The starting design was a helical, 66-residue minibinder modelled against an aldehyde-activating protein from Erythrobacteraceae.

Target: MSYRSTCHCGTISATVSGDLPAEAMTCNCSICRRKGTVLHFVSSDEAALDAPTDKLGDYTFNKDAIHHHFCMVCGCTPFATGTDPQGNEMVAVNLRCVPECDLDQLKLTTVDGASF

Starting design: SRRARMLRRLMRISKALKRAIKYVKKNGLSGKLLKRLKQAFIRTNFRILMLMEYMSEEELEEAQHN

The predicted pose of the binder on its target:
């Protein structure tokens, strides 16, 4: 049981172990409000990334702890990665990039990142 | 500061979730509960990273001293 988060052209993707989630997070912080991502978080050992090095965009800011990845061919953002201060490696999966995910059925939690 | 207080709160939640996961594993409790706790833990940790990306070094220091 797995699902894939893919950019539009197929160049970069993440294969995620398990069933499609029923819940997801949105955030209104500066970068998230611009990207419009619908996020589901997994441990990095639950996600296999398939991205040619020369096609995988990597945007970071301030603390450089979160890598906001994007496809350098088509611009889509199927995933981001991060490591917490305790060394836990995580992947944020953008469910907008999962074709079989019915976004209207998700239970959404909005994080108020603008009030940070 | 507000950000420092929020960071401390999230760190306490993360720590509590880590302890709960350890307890559930040790006692062989249901896989559904364990799955939900792990999801909450990862989500909380990513929220910590998101908050920290908008904090100054001064605010981070404040969070550690209170």
């Amino acid at each position: 049981m797995s699902y894939r988060s893919t950019c539009h052209c197929g160049t970069i993707s993440a294969t995620v172990s398990g069933d499609l989630p029923a819940e997801a997070m949105t955030c209104n912080c500066s970068i998230c409000r611009r990207k419009g991502t619908v996020l589901h978080f997994v441990s990095s050992d639950e996600a296999a990334l398939d991205a040619p090095t020369d096609k995988l965009g990597d945007y970071t800011f301030n603390k450089d702890a979160i890598h906001h990845h994007f496809c350098m061919v088509c611009g889509c953002t199927p995933f981001a990665t991060g490591t917490d201060p305790q060394g836990n490696e995580m992947v944020a999966v953008n469910l907008r990039c999962v074709p079989e995910c019915d976004l209207d059925q998700l239970k959404l939690t909005t994080v108020d990142g603008a009030s940070f | 500061s507000r950000r420092a207080r929020m960071l401390r709160r999230l760190m306490r939640i993360s720590k509590a979730l880590k302890r709960a996961i350890k307890y559930v594993k040790k006692n062989g409790l249901s896989g559904k509960l364990l799955k939900r706790l792990k999801q909450a833990f990862i989500r909380t940790n990513f929220r910590i990273l998101m908050l920290m990306e908008y904090m100054s070094e001064e605010e981070l220091e404040e969070a550690q001293h209170n």

Its second helix lay across target strand residues, including Phe41 and Met90, and reached the target's Phe61–Ile66 loop. Its first helix touched the target's terminal Phe116. All structures and binding effects described here were computed, and none was measured.

## Trial 1

In p.Arg2Leu+p.Leu49Phe, Arg2 had grazed target Ser115, while Leu49 had rested on target Ile66, Gly82–Asp84 and Met90. The result was a large predicted loss. Leu2 made no stable contact; Phe49 additionally reached target Phe41, but the binder shifted, possibly to accommodate the ring.

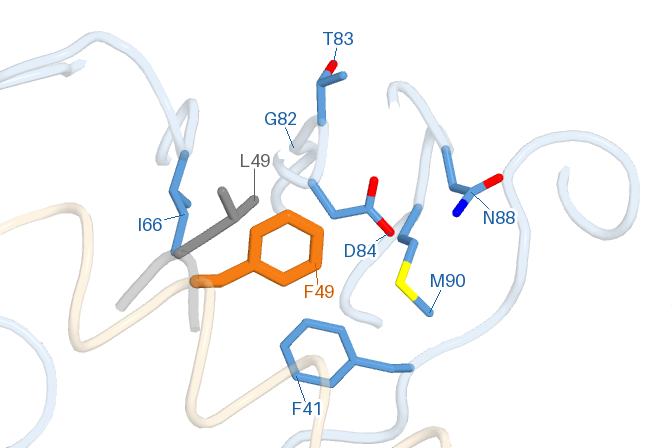
The p.Leu49Phe edit near target Phe41, Ile66 and Met90, with the old side chain gray, the new one orange and target residues blue. Here and below, any dashes link polar atoms that lie close in one sampled model; some don't hold up in repeat predictions, and the text doesn't count them.

## Trial 2

The pair p.Glu53Asp+p.Tyr54Gln altered Glu53, hydrogen-bonded to the target's Phe61–Ile66 loop, and Tyr54, which lay against target Cys29, Ser30, Phe61 and Phe116 and bonded to the Ile31 backbone. The calculation strongly disfavored it. Asp53 retained some loop bonds, whereas Gln54 bonded only to target Gly113. Lost aromatic packing plausibly contributed.

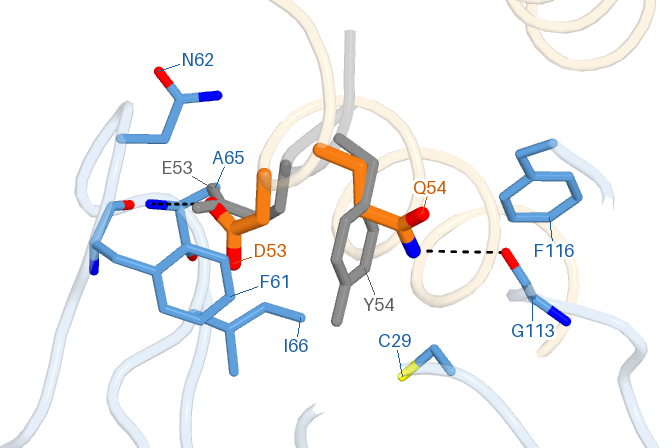
The p.Glu53Asp+p.Tyr54Gln edits near target Cys29, Phe61 and Gly113.

## Trial 3

Before p.Arg47Val+p.Tyr54Thr+p.Met55Trp, Arg47 touched target Val111, Tyr54 sat beside target Phe61, and the Met55 backbone bonded to target Asn62 and Lys63. The variant was a far poorer predicted binder. It could not be placed reliably on the target, so contacts offered no explanation.

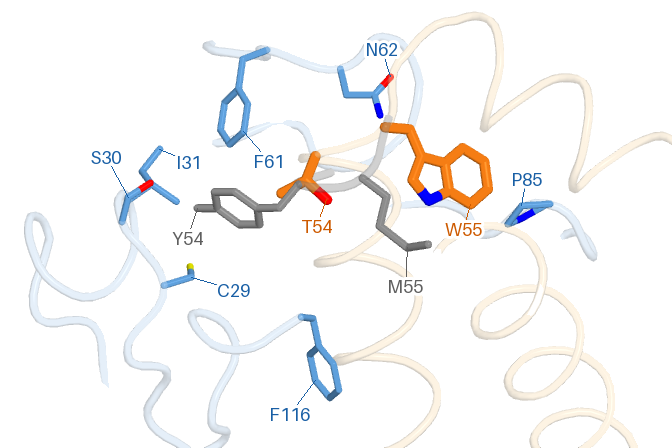
The p.Tyr54Thr+p.Met55Trp edits with target Cys29, Phe61 and Asn62.

## Trial 4

Both residues replaced in p.Arg43Lys+p.Phe46Trp had touched target Phe41, and Phe46 also met target Ile66, Met90 and Ala92. A predicted gain made this the current lead. Lys43 added target Met25, and Trp46 added target Ala80, Thr81 and Gly82. The larger indole may have filled this hydrophobic patch more completely, although neither edit was tested alone.

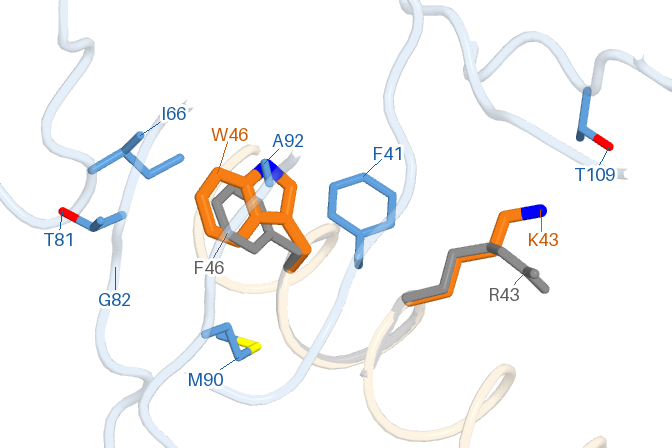
The p.Arg43Lys+p.Phe46Trp edits near target Phe41, Thr81 and Met90.

## Trial 5

The edits p.Glu53Asn+p.Glu57Ala replaced Glu53, bonded to the backbone of target Ala65 and Ile66, and Glu57, salt-bridged to target Lys63. The design was predicted to bind much more weakly than the current lead. Asn53 made one bond, to the Lys63 backbone, and the salt bridge vanished. Losing two carboxylates probably loosened the hold on this loop.

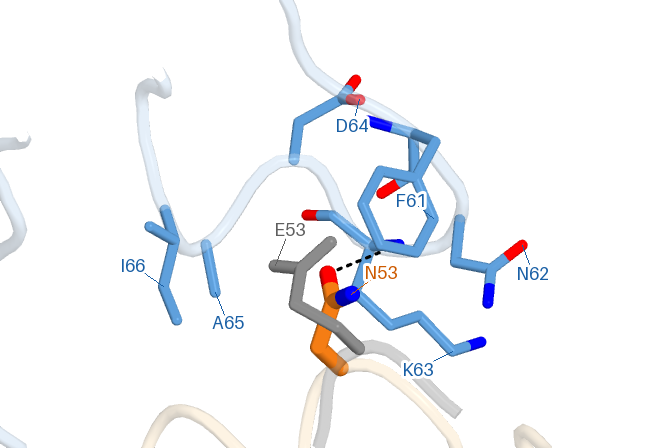
The p.Glu53Asn edit beside the target's Phe61–Ile66 loop.

## Trial 6

In p.Arg3Trp+p.Trp46Tyr, Arg3 had packed against target Phe116 and bonded to its backbone, and Trp46 had covered the patch around target Phe41. The calculation disfavored the pair. Trp3 kept the packing without the bond, and Tyr46 no longer reached target Ala80–Gly82. Either change could have accounted for the loss.

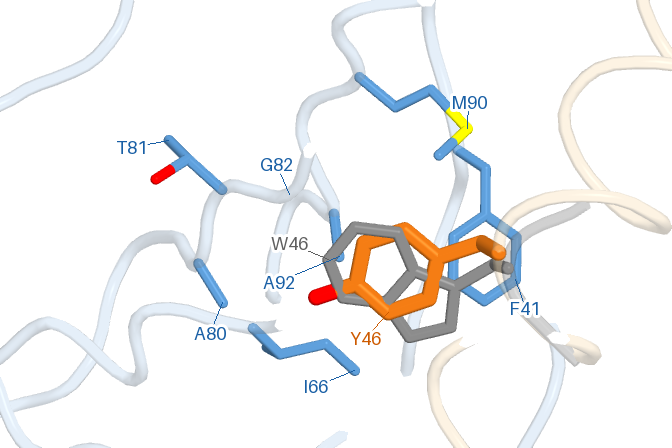
The p.Trp46Tyr edit near target Phe41, Ala80 and Gly82.

## Trial 7

The combination p.Trp46Met+p.Glu53Arg+p.Leu60Met changed Trp46 on the hydrophobic patch, Glu53 at the loop backbone, and Leu60 against target Lys63. It was predicted to bind far worse. Met46 touched only target Met25 and Phe41, and Met60 left Lys63. Arg53 formed a salt bridge with target Asp64, apparently too little to offset the lost packing and backbone bonds.

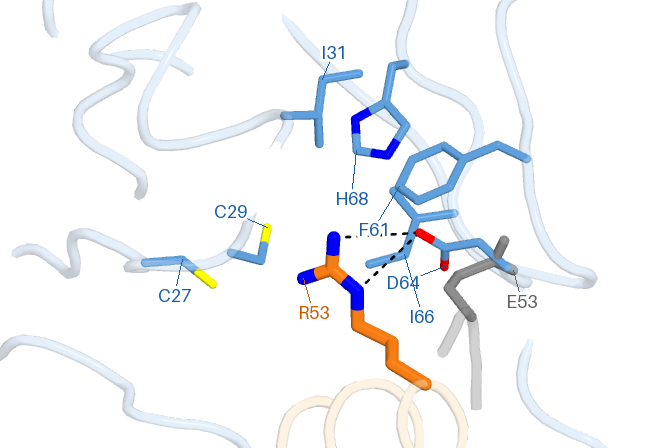
The p.Glu53Arg edit near target Phe61, Asp64 and Ile66.

## Trial 8

With p.Met52Ile+p.Glu53Asp, the residues replaced were Met52, which lay on target Pro85, and the loop-bound Glu53. This better predicted binder became the current lead. Ile52 met target Lys63 and Ala65, while Asp53 bonded to the backbone of all four target residues from Lys63 to Ile66. The shorter carboxylate may have sat better among the loop's amide groups, suggesting that the loss in trial 2 owed more to replacing Tyr54.

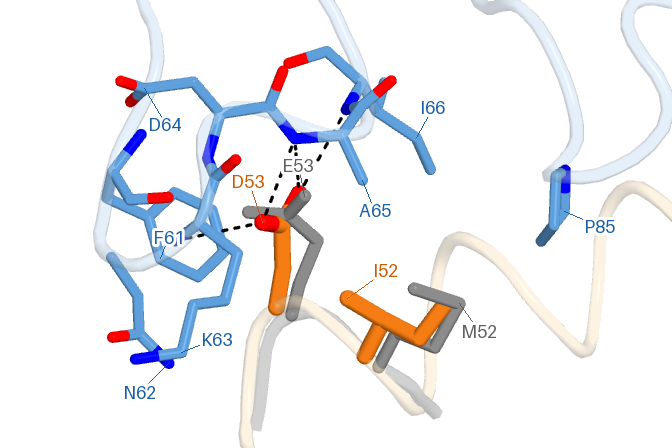
The p.Met52Ile+p.Glu53Asp edits near target Lys63–Ile66 and Pro85.

## Trial 9

The pair p.Arg3Lys+p.Tyr54Arg altered two neighbors of target Phe116, with Tyr54 also bonded to the backbone of target Ser30 and Ile31. A large predicted loss followed. Lys3 had no lasting contact, and Arg54 only skimmed target Asn62 and the C-terminal tail. A flexible, charged chain seemed a poor substitute for the phenol ring.

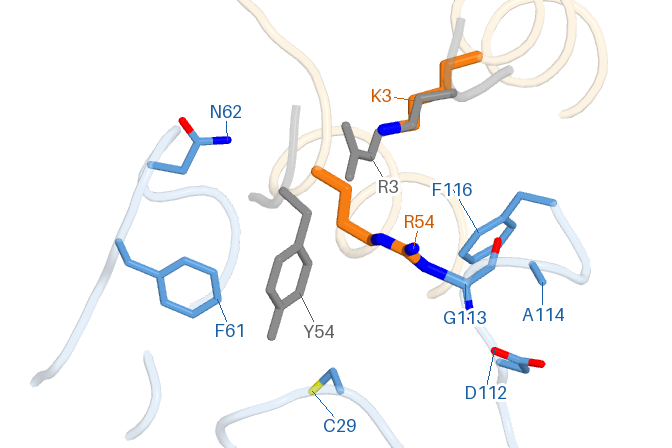
The p.Arg3Lys+p.Tyr54Arg edits near target Phe61, Gly113 and Phe116.

## Trial 10

In p.Gln39Arg+p.Tyr54Arg, Gln39 had only brushed target His40 and Phe41, while Tyr54 had occupied its site between target Cys29, Phe61 and Phe116. The variant was strongly disfavored by the calculation. Arg39 found no stable partner, and Arg54 turned toward target Gly113, Ala114 and Phe116. Since Gln39 had touched so little, vacating the tyrosine site was the likelier cause.

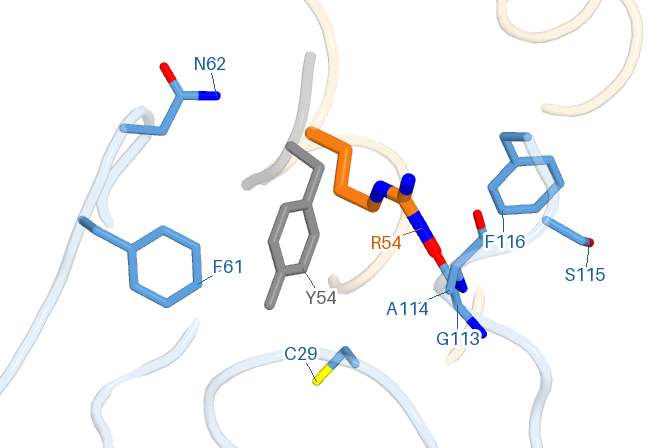
The p.Tyr54Arg edit near target Gly113, Ala114 and Phe116.

## Trial 11

Before p.Ile42Leu+p.Arg47Ile+p.Glu57Asp, Ile42 lay on target Phe41, Val42 and Met90, Arg47 touched target Val111, and Glu57 paired with target Lys63. The design was predicted to bind more tightly and became the current lead. Leu42 and Asp57 kept the same partners, while Ile47 added target Met25. A nonpolar side chain plausibly suited the Met25–Val111 surface, though the three edits were not separated.

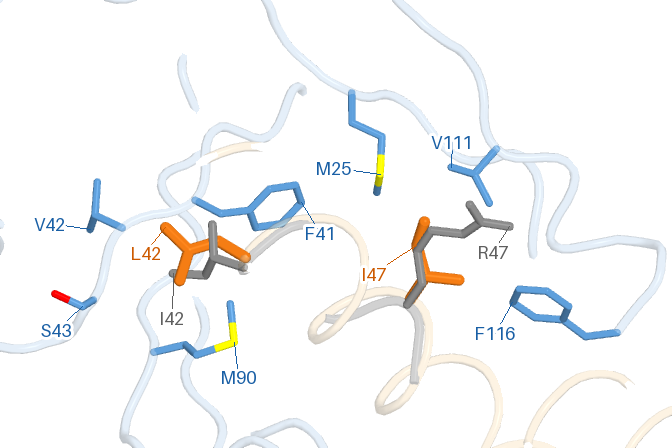
The p.Ile42Leu+p.Arg47Ile edits near target Met25, Phe41 and Val111.

## Trial 12

The set p.Met50Tyr+p.Ser56Thr+p.Leu60Asn replaced Met50, packed against target Cys27, Ile66 and Phe116, along with Ser56 and Leu60, which respectively grazed and rested on target Lys63. It was a poorer predicted binder. Tyr50 added target Met25, Cys29 and Cys32, but Asn60 scarcely reached Lys63, and binder Met55 lost its bond to that residue. Crowding near the cysteines or a looser hold on Lys63 may have been responsible.

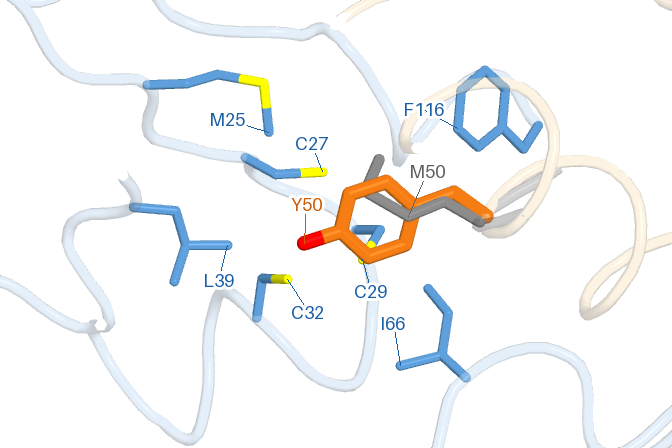
The p.Met50Tyr edit near target Cys27, Cys29 and Cys32.

## Trial 13

In p.Leu42Val+p.Asp53Val, Leu42 had touched target Phe41, Val42 and Met90, and Asp53 had bonded along the target's Lys63–Ile66 backbone. The outcome was a predicted loss. Binder Val42 kept the same partners, but Val53 retained only a main-chain bond, to target Asn62. Its nonpolar side chain could not accept hydrogen bonds, the likely reason.

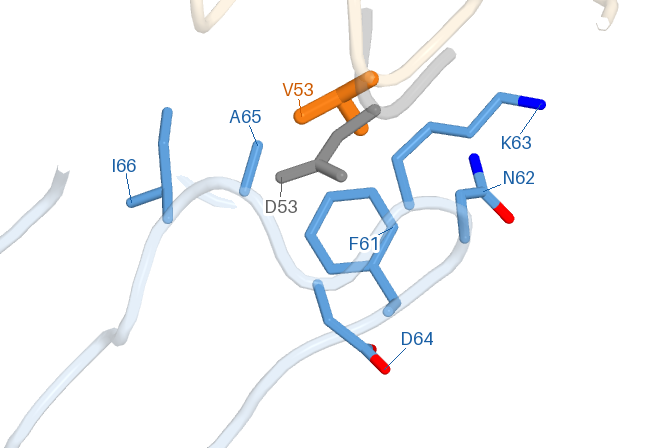
The p.Asp53Val edit beside target Asn62–Ile66.

## Trial 14

The edits p.Arg3Lys+p.Lys43Asp+p.Leu60Ile changed Arg3 at target Phe116, Leu60 at target Lys63, and Lys43, which touched target Met25 and Phe41 and bonded to Thr109. Predicted binding was essentially unchanged, and the current lead was retained. Lys3, Asp43 and Ile60 still packed against Phe116, Phe41 and Lys63, respectively. The lost hydrogen bonds to Phe116 and Thr109 therefore appeared dispensable.

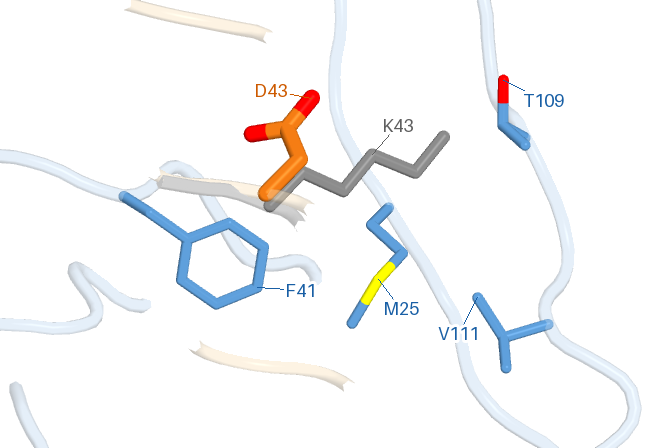
The p.Lys43Asp edit near target Met25, Phe41 and Thr109.

## Trial 15

Before p.Asn45Asp+p.Leu49Tyr+p.Leu51Ile, Asn45 bonded to target Asp84, Leu49 lay on target Ala65, Ile66, Gly82 and Thr83, and Leu51 touched target Phe116. The variant was predicted to bind worse. Ile51 kept its contact and Tyr49 gained a bond to the Asp84 backbone, but Asp45 placed a negative charge beside that acidic residue. Repulsion was a plausible cause, as was aromatic bulk at position 49, also present in trial 1.

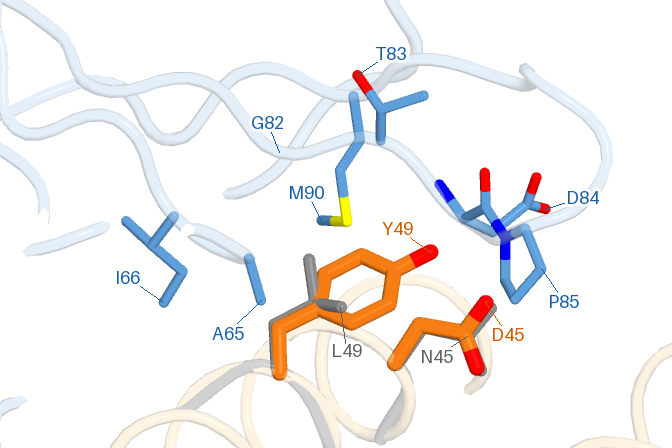
The p.Asn45Asp+p.Leu49Tyr edits near target Ile66, Asp84 and Met90.

## Trial 16

The pair p.Leu42Phe+p.Asp53Gly replaced Leu42, on target Phe41, Val42 and Met90, and Asp53, in the target loop. The calculation disfavored it. Phe42 additionally reached target Ser43, while Gly53 kept only the main-chain bond to target Asn62. As with valine, the missing carboxylate probably mattered.

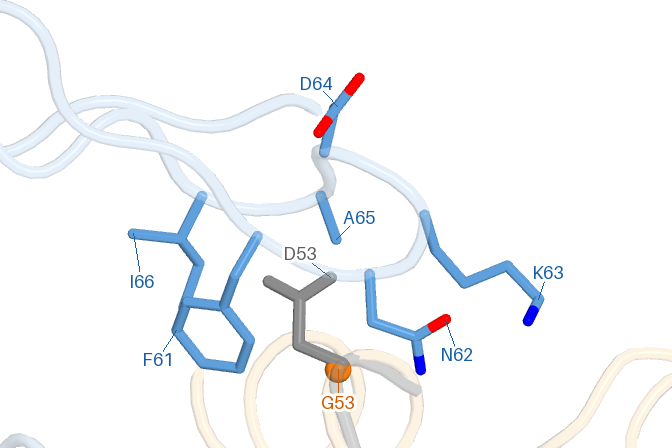
The p.Asp53Gly edit beside target Phe61–Ile66.

## Final design

The best design came from trial 11 and was predicted to bind far better than the start, with a confidently modelled interface. It carried p.Ile42Leu+p.Arg43Lys+p.Phe46Trp+p.Arg47Ile+p.Met52Ile+p.Glu53Asp+p.Glu57Asp.

Final sequence: SRRARMLRRLMRISKALKRAIKYVKKNGLSGKLLKRLKQAFLKTNWIILMLIDYMSDEELEEAQHN

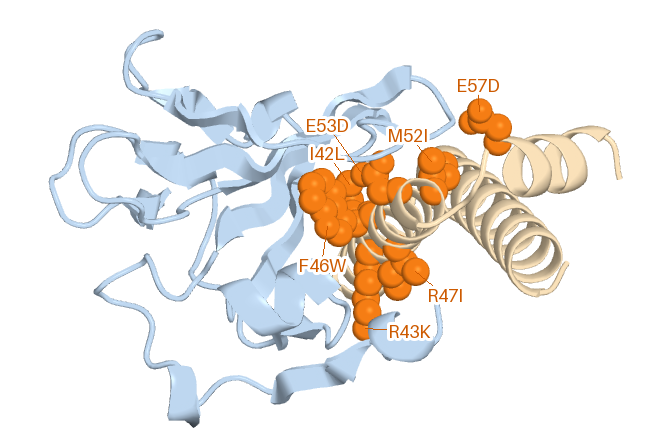
The final complex, with the target pale blue, the binder pale orange and side chains differing from the start shown as orange spheres.

Although edits were always combined, the predictions favored three anchors on the binder's second helix. These were tryptophan at 46, over target Phe41, Ile66 and Met90; a carboxylate at 53, aspartate in the best design, against the target's Lys63–Ile66 backbone; and tyrosine at 54, among target Cys29, Phe61 and Phe116. Around them, favored designs had nonpolar, non-aromatic side chains at binder positions 42, 47, 49, 50 and 52, neutral asparagine at 45, and an acid at 57 facing target Lys63. Positions 3 and 43 appeared more tolerant.

The predictions argued against replacing Tyr54, removing the acid at 53 or shrinking Trp46. More tentatively, they disfavored aromatic rings at 49 or 50 and a negative charge beside target Asp84.